How do you cover a greasy patch that has charges around its rim? That is the problem on this face of the RelE toxin, from a Bacteroidales RelE/RelB toxin-antitoxin system. Strands and a helix present hydrophobic side chains bordered by lysines and glutamates, and the binder, a 94-residue helical miniprotein, has to accommodate both. All structures and outcomes here are computed, not measured.

Target: MKITIVPSERFKKSFKRLSRKYVSLKSDYLIFEQELIEDYELGISLGGGFRKVRLAIHSKSKGKSGGARIITYGLLLKIEEGVIILVDIYDKSEKETLTEKEYIKILQDFINNEL

Starting binder: SIEEEIEKLIDEFKKIVEEDEDMTEEEIAALAEEYIKRIKKIVKKEQKKYNKKAESEEESTKNSLRLSILLLAAILQIKRIVKEVIEEREKEKQ

Predicted complex (target, then binder):
Amino acid sequence: MKITIVPSERFKKSFKRLSRKYVSLKSDYLIFEQELIEDYELGISLGGGFRKVRLAIHSKSKGKSGGARIITYGLLLKIEEGVIILVDIYDKSEKETLTEKEYIKILQDFINNEL
Amino acid sequence: SIEEEIEKLIDEFKKIVEEDEDMTEEEIAALAEEYIKRIKKIVKKEQKKYNKKAESEEESTKNSLRLSILLLAAILQIKRIVKEVIEEREKEKQ
Repeated sequence: MKITIVPSERFKKSFKRLSRKYVSLKSDYLIFEQELIEDYELGISLGGGFRKVRLAIHSKSKGKSGGARIITYGLLLKIEEGVIILVDIYDKSEKETLTEKEYIKILQDFINNEL
Repeated sequence: SIEEEIEKLIDEFKKIVEEDEDMTEEEIAALAEEYIKRIKKIVKKEQKKYNKKAESEEESTKNSLRLSILLLAAILQIKRIVKEVIEEREKEKQ
């Protein structure tokens, strides 16, 4: 199974901002990326192909509410291929959650710009 | 299923470009564009069918997103096949 990971423009913007806040975030992302490649069903299902995945932020104090959350959208092709779109990333300390309307809108905007 | 139809087209494309050692990069790109066009047509037809059957705007949006992402996935896979074939042929010339 080969998984292509595609960050949305919103994900890139959010990630860049959070990278300034947390010095470990780039290395934390690489750990997450490898986990996702090894388990494309990583995280909990939100329905409709969306998933929510925890990303540990190692430069964040132990005992603070958990690191980051990444909203993903996954689509598998039957012949050994899959695409996972990284819809957005958010810091749990800054935001409780992304609503369904929010992450659908983000994905819709990204796809409309790509096609 | 639409996924099966698209995967069959991608496999046909892959087989042609991998087996025909005489195709130029220009010819491979042109064939890729033709297959992308065929896949776009299939996706647009399916989107129209689902839009007629949708019970709500929310249901229509989710179905349309799935189909649009399926199209993106297919395009990315075709582009990867082109890249891999060209890279392999460059290695064989060294």

The binder lays its third helix across the patch, while its first reaches the target loop at Lys78. Each candidate changes the parent, meaning the best binder so far, and is compared with it.

L76V shortens a third-helix leucine that only grazes the target's Val6. The predicted outcome is a loss of binding. The complex cannot be modelled confidently, so contacts offer no explanation, though valine's modest helix propensity may contribute.

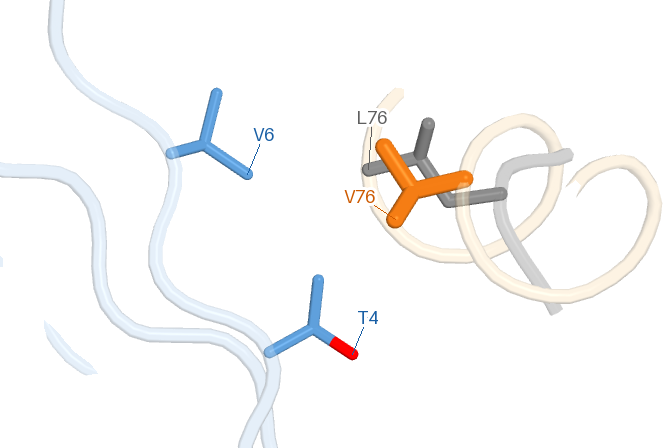
L76V near the target's Thr4 and Val6, with the old side chain gray, the new one orange and target residues blue. Each close-up shows one of several predicted models, with close polar atoms joined by dashes; a bond that most other predictions lack is treated as absent in the text.

L72F replaces a leucine on the same helix that brushes the target's Ile85 and Ile111. According to the prediction, the binder becomes far better at holding the target. Phe72 packs against the target's Val6, Ile85, Ile111 and Glu114, so the larger ring probably fills space between strands and helix that leucine leaves open. This becomes the parent.

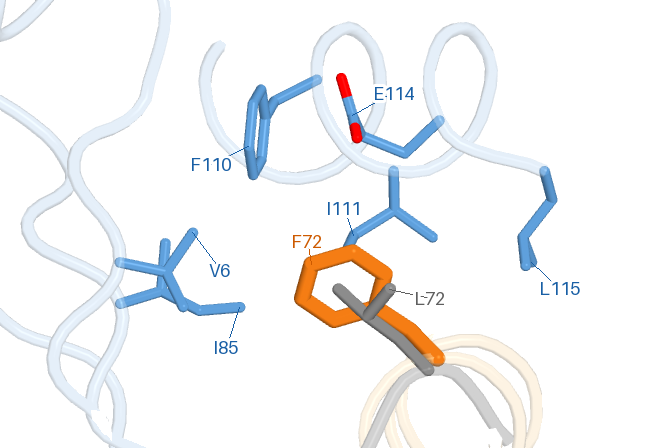
L72F among the target's Val6, Ile85, Phe110, Ile111, Glu114 and Leu115.

K62L and I69V come together in the third helix. Lys62 forms a salt bridge with the target's Glu100, and Ile69 sits against its Tyr73, Leu75, Leu107 and Ile111. The pair is predicted to enhance affinity. Leu62 now meets the target's Ile104, Val69 trades Leu107 for Ile85, and the binder's Leu65 reaches the target's Phe50. Better hydrophobic fit is a plausible reason, though neither change can be credited alone. Both carry forward.

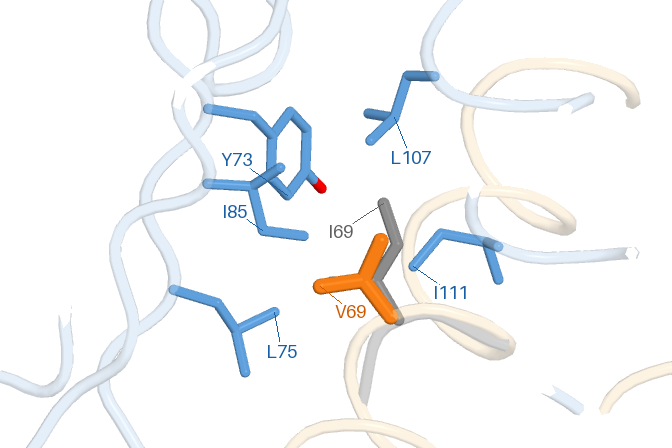
I69V beside the target's Tyr73, Leu75, Ile85, Leu107 and Ile111.

E58K and Q77I alter the same helix. Glu58 lies near the like-charged target Glu100, while Gln77 touches the target's Leu77 and hydrogen-bonds to its Glu81. In the model, this candidate sticks better than the parent. Lys58 bridges to Glu100, Ile77 packs on Glu81, and the first helix gains contacts with the target's Lys78 and Ile79. Turning repulsion into attraction likely helps, but Ile77 may contribute too. This is the new parent.

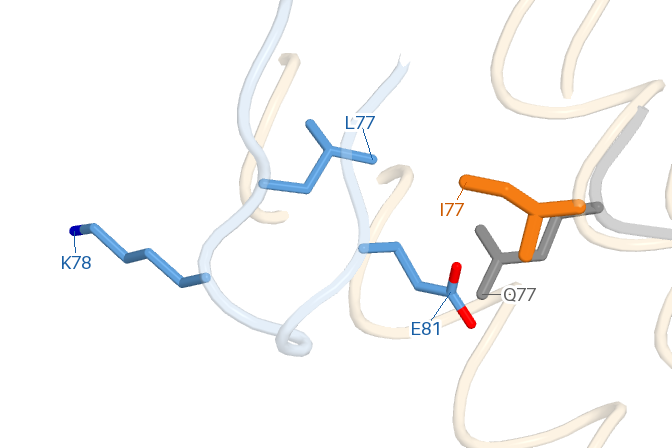
Q77I near the target's Leu77, Lys78 and Glu81.

E21P changes a loop residue with no lasting target contact. It leaves predicted binding essentially unaltered, and the parent stays. Proline makes no contact either, and the loop apparently tolerates its rigidity.

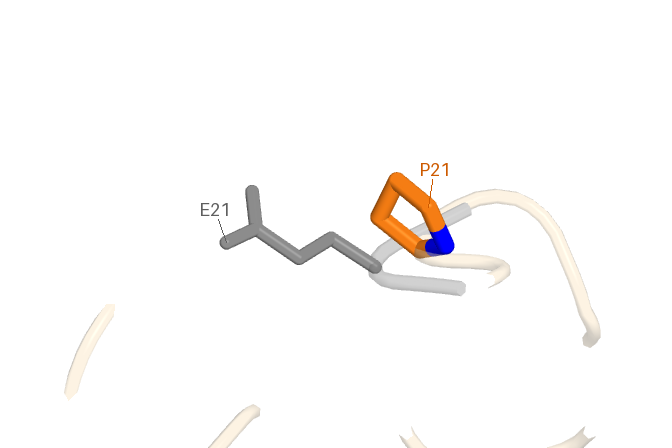
E21P, with no target residue close enough to draw.

E21P is then paired with D22E, at a neighboring loop position also clear of the target. The computed outcome is no real change in binding. Both new residues remain outside the interface, presumably explaining why.

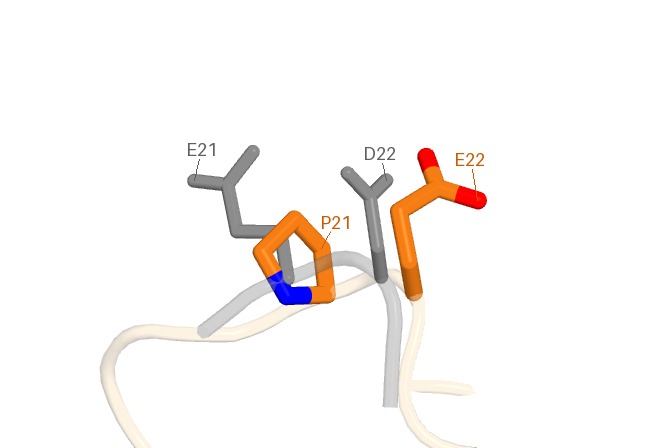
E21P and D22E, with no target residue in drawing range.

E7D and R80W involve the first and third helices. Glu7 rests on the target's Leu77, Lys78 and Ile79 and hydrogen-bonds to the Lys78 backbone. Arg80 bridges to the target's Glu81 and leans on its like-charged Lys2. The prediction is a worse hold on the target. Asp7 keeps only Ile79, and Trp80 only Lys2. Losing both polar links may be the cost, but the changes cannot be separated.

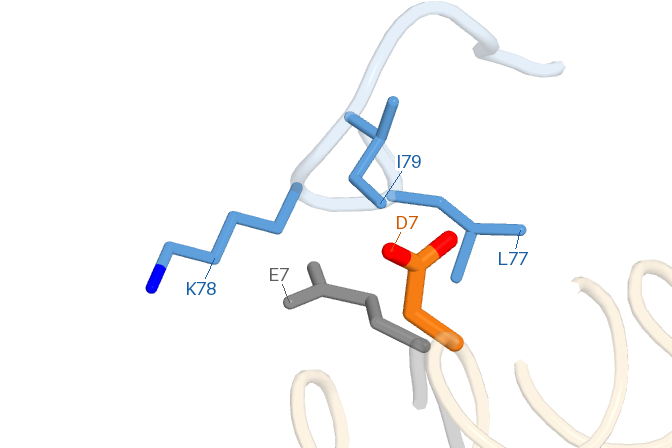
E7D beside the target's Leu77, Lys78 and Ile79.

K49E reverses a second-helix charge that has no steady target partner. It comes out affinity-neutral in the model. Glu49 finds no partner either, so its charge is probably too remote to matter.

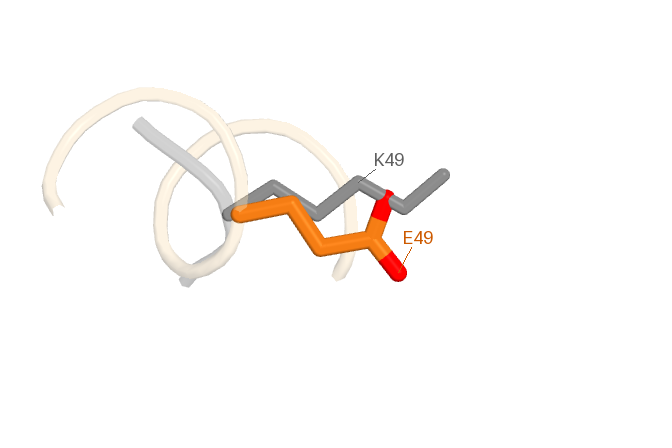
K49E, with no target residue near enough to show.

T61S and L70I are third-helix changes. Thr61 skims the target's Ile104 and Gln108, and Leu70 packs on its Leu75. This binder is expected to stick about as well as the parent. Ser61 hydrogen-bonds to Gln108 and Ile70 keeps Leu75. The new bond may simply replace one with water.

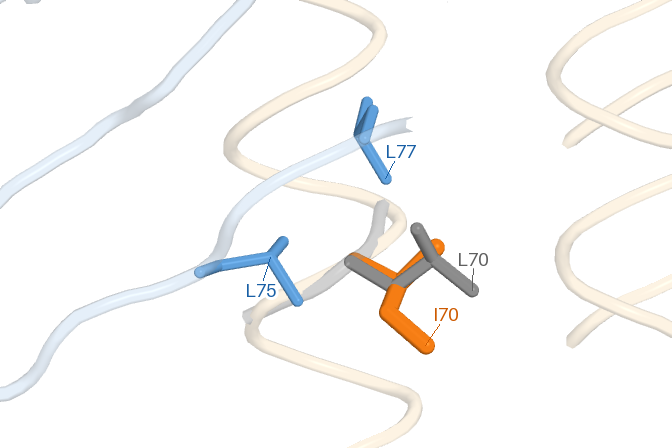
L70I next to the target's Leu75 and Leu77.

R66Y and E84D, also in the third helix, replace an arginine grazing the target's Tyr73 and a glutamate bridged to its Lys2. They produce little change in modelled binding. Tyr66 packs on the target's Leu75, while the shorter Asp84 scarcely reaches Lys2. The effects could be small or could cancel.

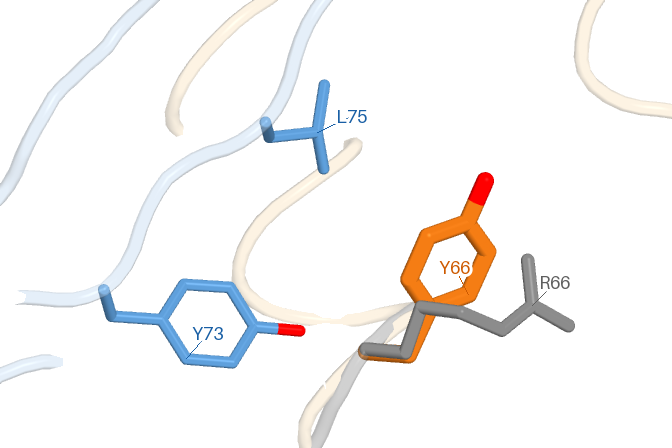
R66Y near the target's Tyr73 and Leu75.

L62F and A73K enlarge third-helix residues that touch the target's Ile104 and Val83, respectively. The predicted result is a loss of binding. Phe62 adds the target's Gly48, while Lys73 adds its Leu77 and Glu81, hydrogen-bonding to the latter's backbone. However, the binder's Glu4 and Glu7 let go of the target's Lys78. Added bulk may displace the first helix, and a lysine among hydrophobic residues is suspect, though neither change is isolated.

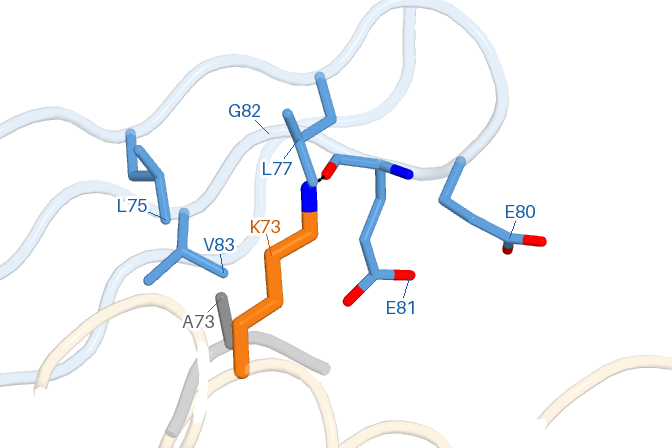
A73K among the target's Leu75, Leu77, Glu80, Glu81 and Val83.

E27D shortens a second-helix glutamate lying off the interface. The prediction makes the binder no better or worse at holding on. Asp27 keeps the charge and likewise has no steady target contact.

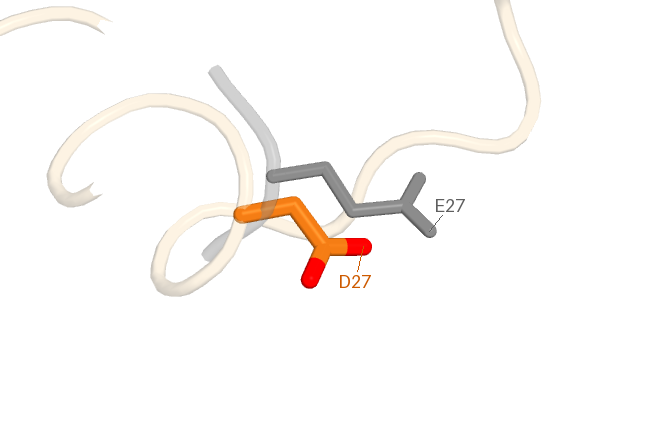
E27D, with no target residue close enough to appear.

I75T and R80L return to the third helix, where Ile75 brushes the target's Leu115 and Arg80 meets its Lys2 and Glu81. The pair is computed to be affinity-neutral. Thr75 loses contact and Leu80 settles on the target's Thr4. Relief from Lys2 repulsion may offset the lost Glu81 bridge.

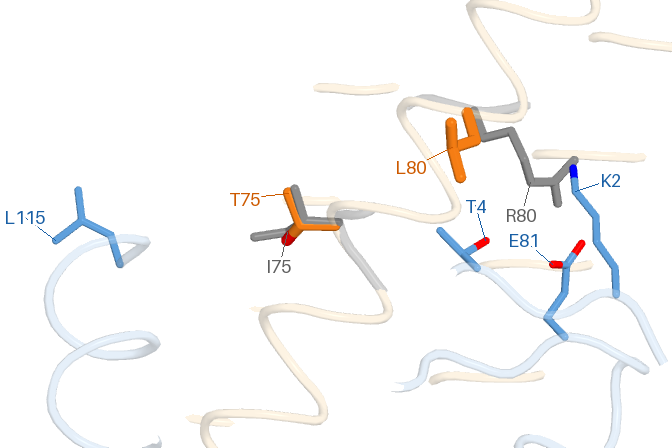
R80L and I75T with the target's Lys2, Thr4, Glu81 and Leu115.

L65H and V69I sit a helical turn apart. Leu65 contacts the target's Phe50, Leu107 and Gln108, and Val69 its Tyr73, Leu75 and Ile111. The candidate is predicted to stick worse than the parent. His65 loses Phe50, Ile69 loses Leu75, and the binder's Lys58, Leu62 and Leu70 lose their partners too. A polar ring in this greasy region may unseat the helix, although the larger Ile69 could share responsibility.

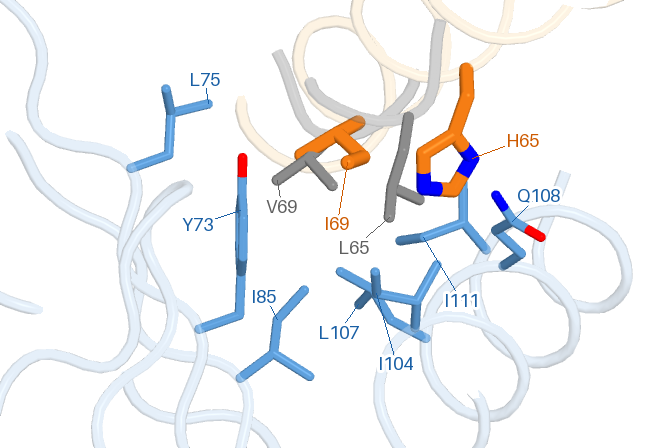
V69I and L65H facing the target's Tyr73, Leu75, Leu107, Gln108 and Ile111.

E7S and L76M replace the glutamate holding the target's Lys78 loop and the leucine now resting on its Val83. Predicted binding is about the same. Ser7 sheds the packing but keeps the backbone hydrogen bond, while Met76 retains Val83 and adds the target's Thr4. That preserved bond may be why this pair fares better than the one containing Asp7.

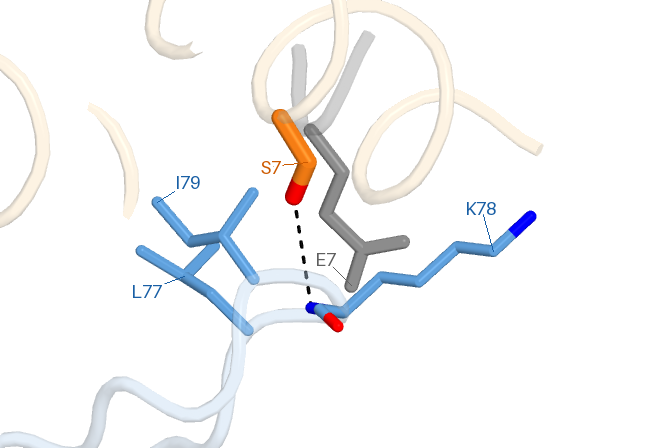
E7S beside the target's Leu77, Lys78 and Ile79.

E84K reverses the third-helix charge paired with the target's Lys2. The modelled outcome is no real change in binding. Lys84 has no steady contact, which suggests this peripheral salt bridge is worth little.

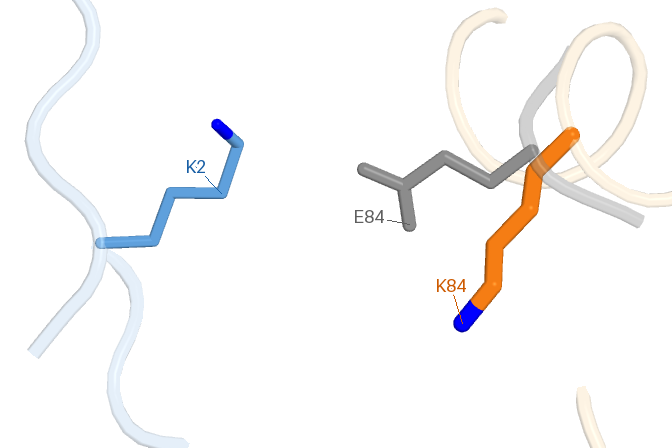
E84K near the target's Lys2.

L62T and L70W replace third-helix leucines packed on the target's Ile104 and Leu75, respectively. According to the prediction, the hold is neither better nor worse. Thr62 loses contact, while Trp70 spans the target's Leu75 and Leu77, so one change may compensate for the other.

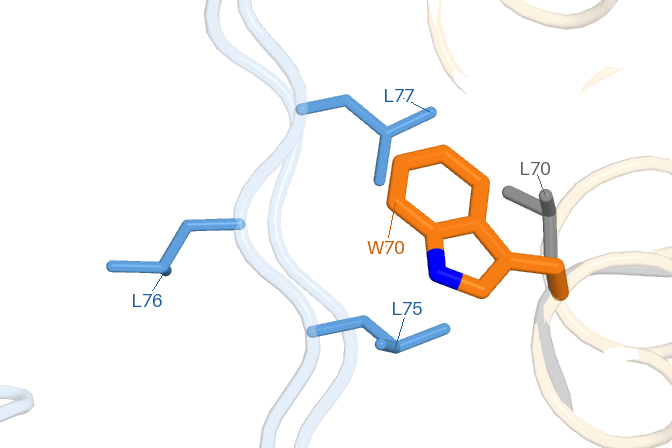
L70W by the target's Leu75, Leu76 and Leu77.

The best design overall carries E58K, K62L, I69V, L72F and Q77I. It is predicted to bind far better than the starting binder, with a confidently modelled interface.

Final binder: SIEEEIEKLIDEFKKIVEEDEDMTEEEIAALAEEYIKRIKKIVKKEQKKYNKKAESEKESTLNSLRLSVLLFAAILIIKRIVKEVIEEREKEKQ

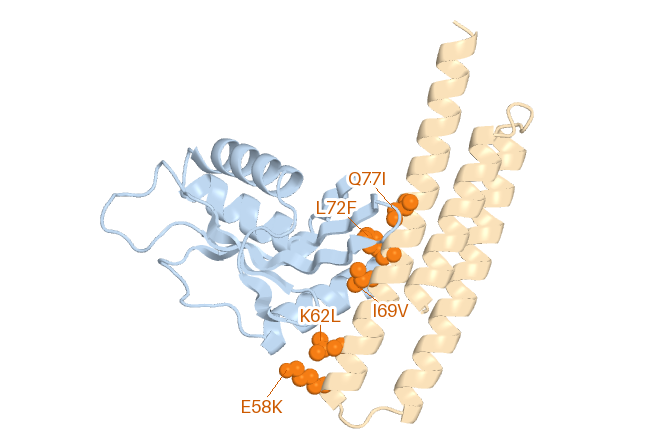
The final complex, with the target pale blue, the binder pale orange and side chains differing from the start as orange spheres.

For this target, the predictions most clearly favor an aromatic ring at binder position 72, seated among the target's Val6, Ile85, Phe110, Ile111 and Glu114. Around it they favor a hydrophobic helix face, with Leu62, Leu65, Val69, a small Ala73, a long side chain at 76, and Ile77. At the rim, they favor a positive charge at 58 facing the target's Glu100, and a hydrogen bond from position 7 to the target's Lys78 backbone. Apart from Phe72 and the cost of Val76, these preferences rest on paired changes and are less certain.

Binder position 70 accepts varied hydrophobic residues, the salt bridge at 84 looks dispensable, and the changes at 21, 22, 27 and 49 do little. The predictions argue against valine at 76 and against the pairs Asp7 with Trp80, Phe62 with Lys73, and His65 with Ile69. More tentatively, they favor keeping polar or charged side chains out of the hydrophobic center.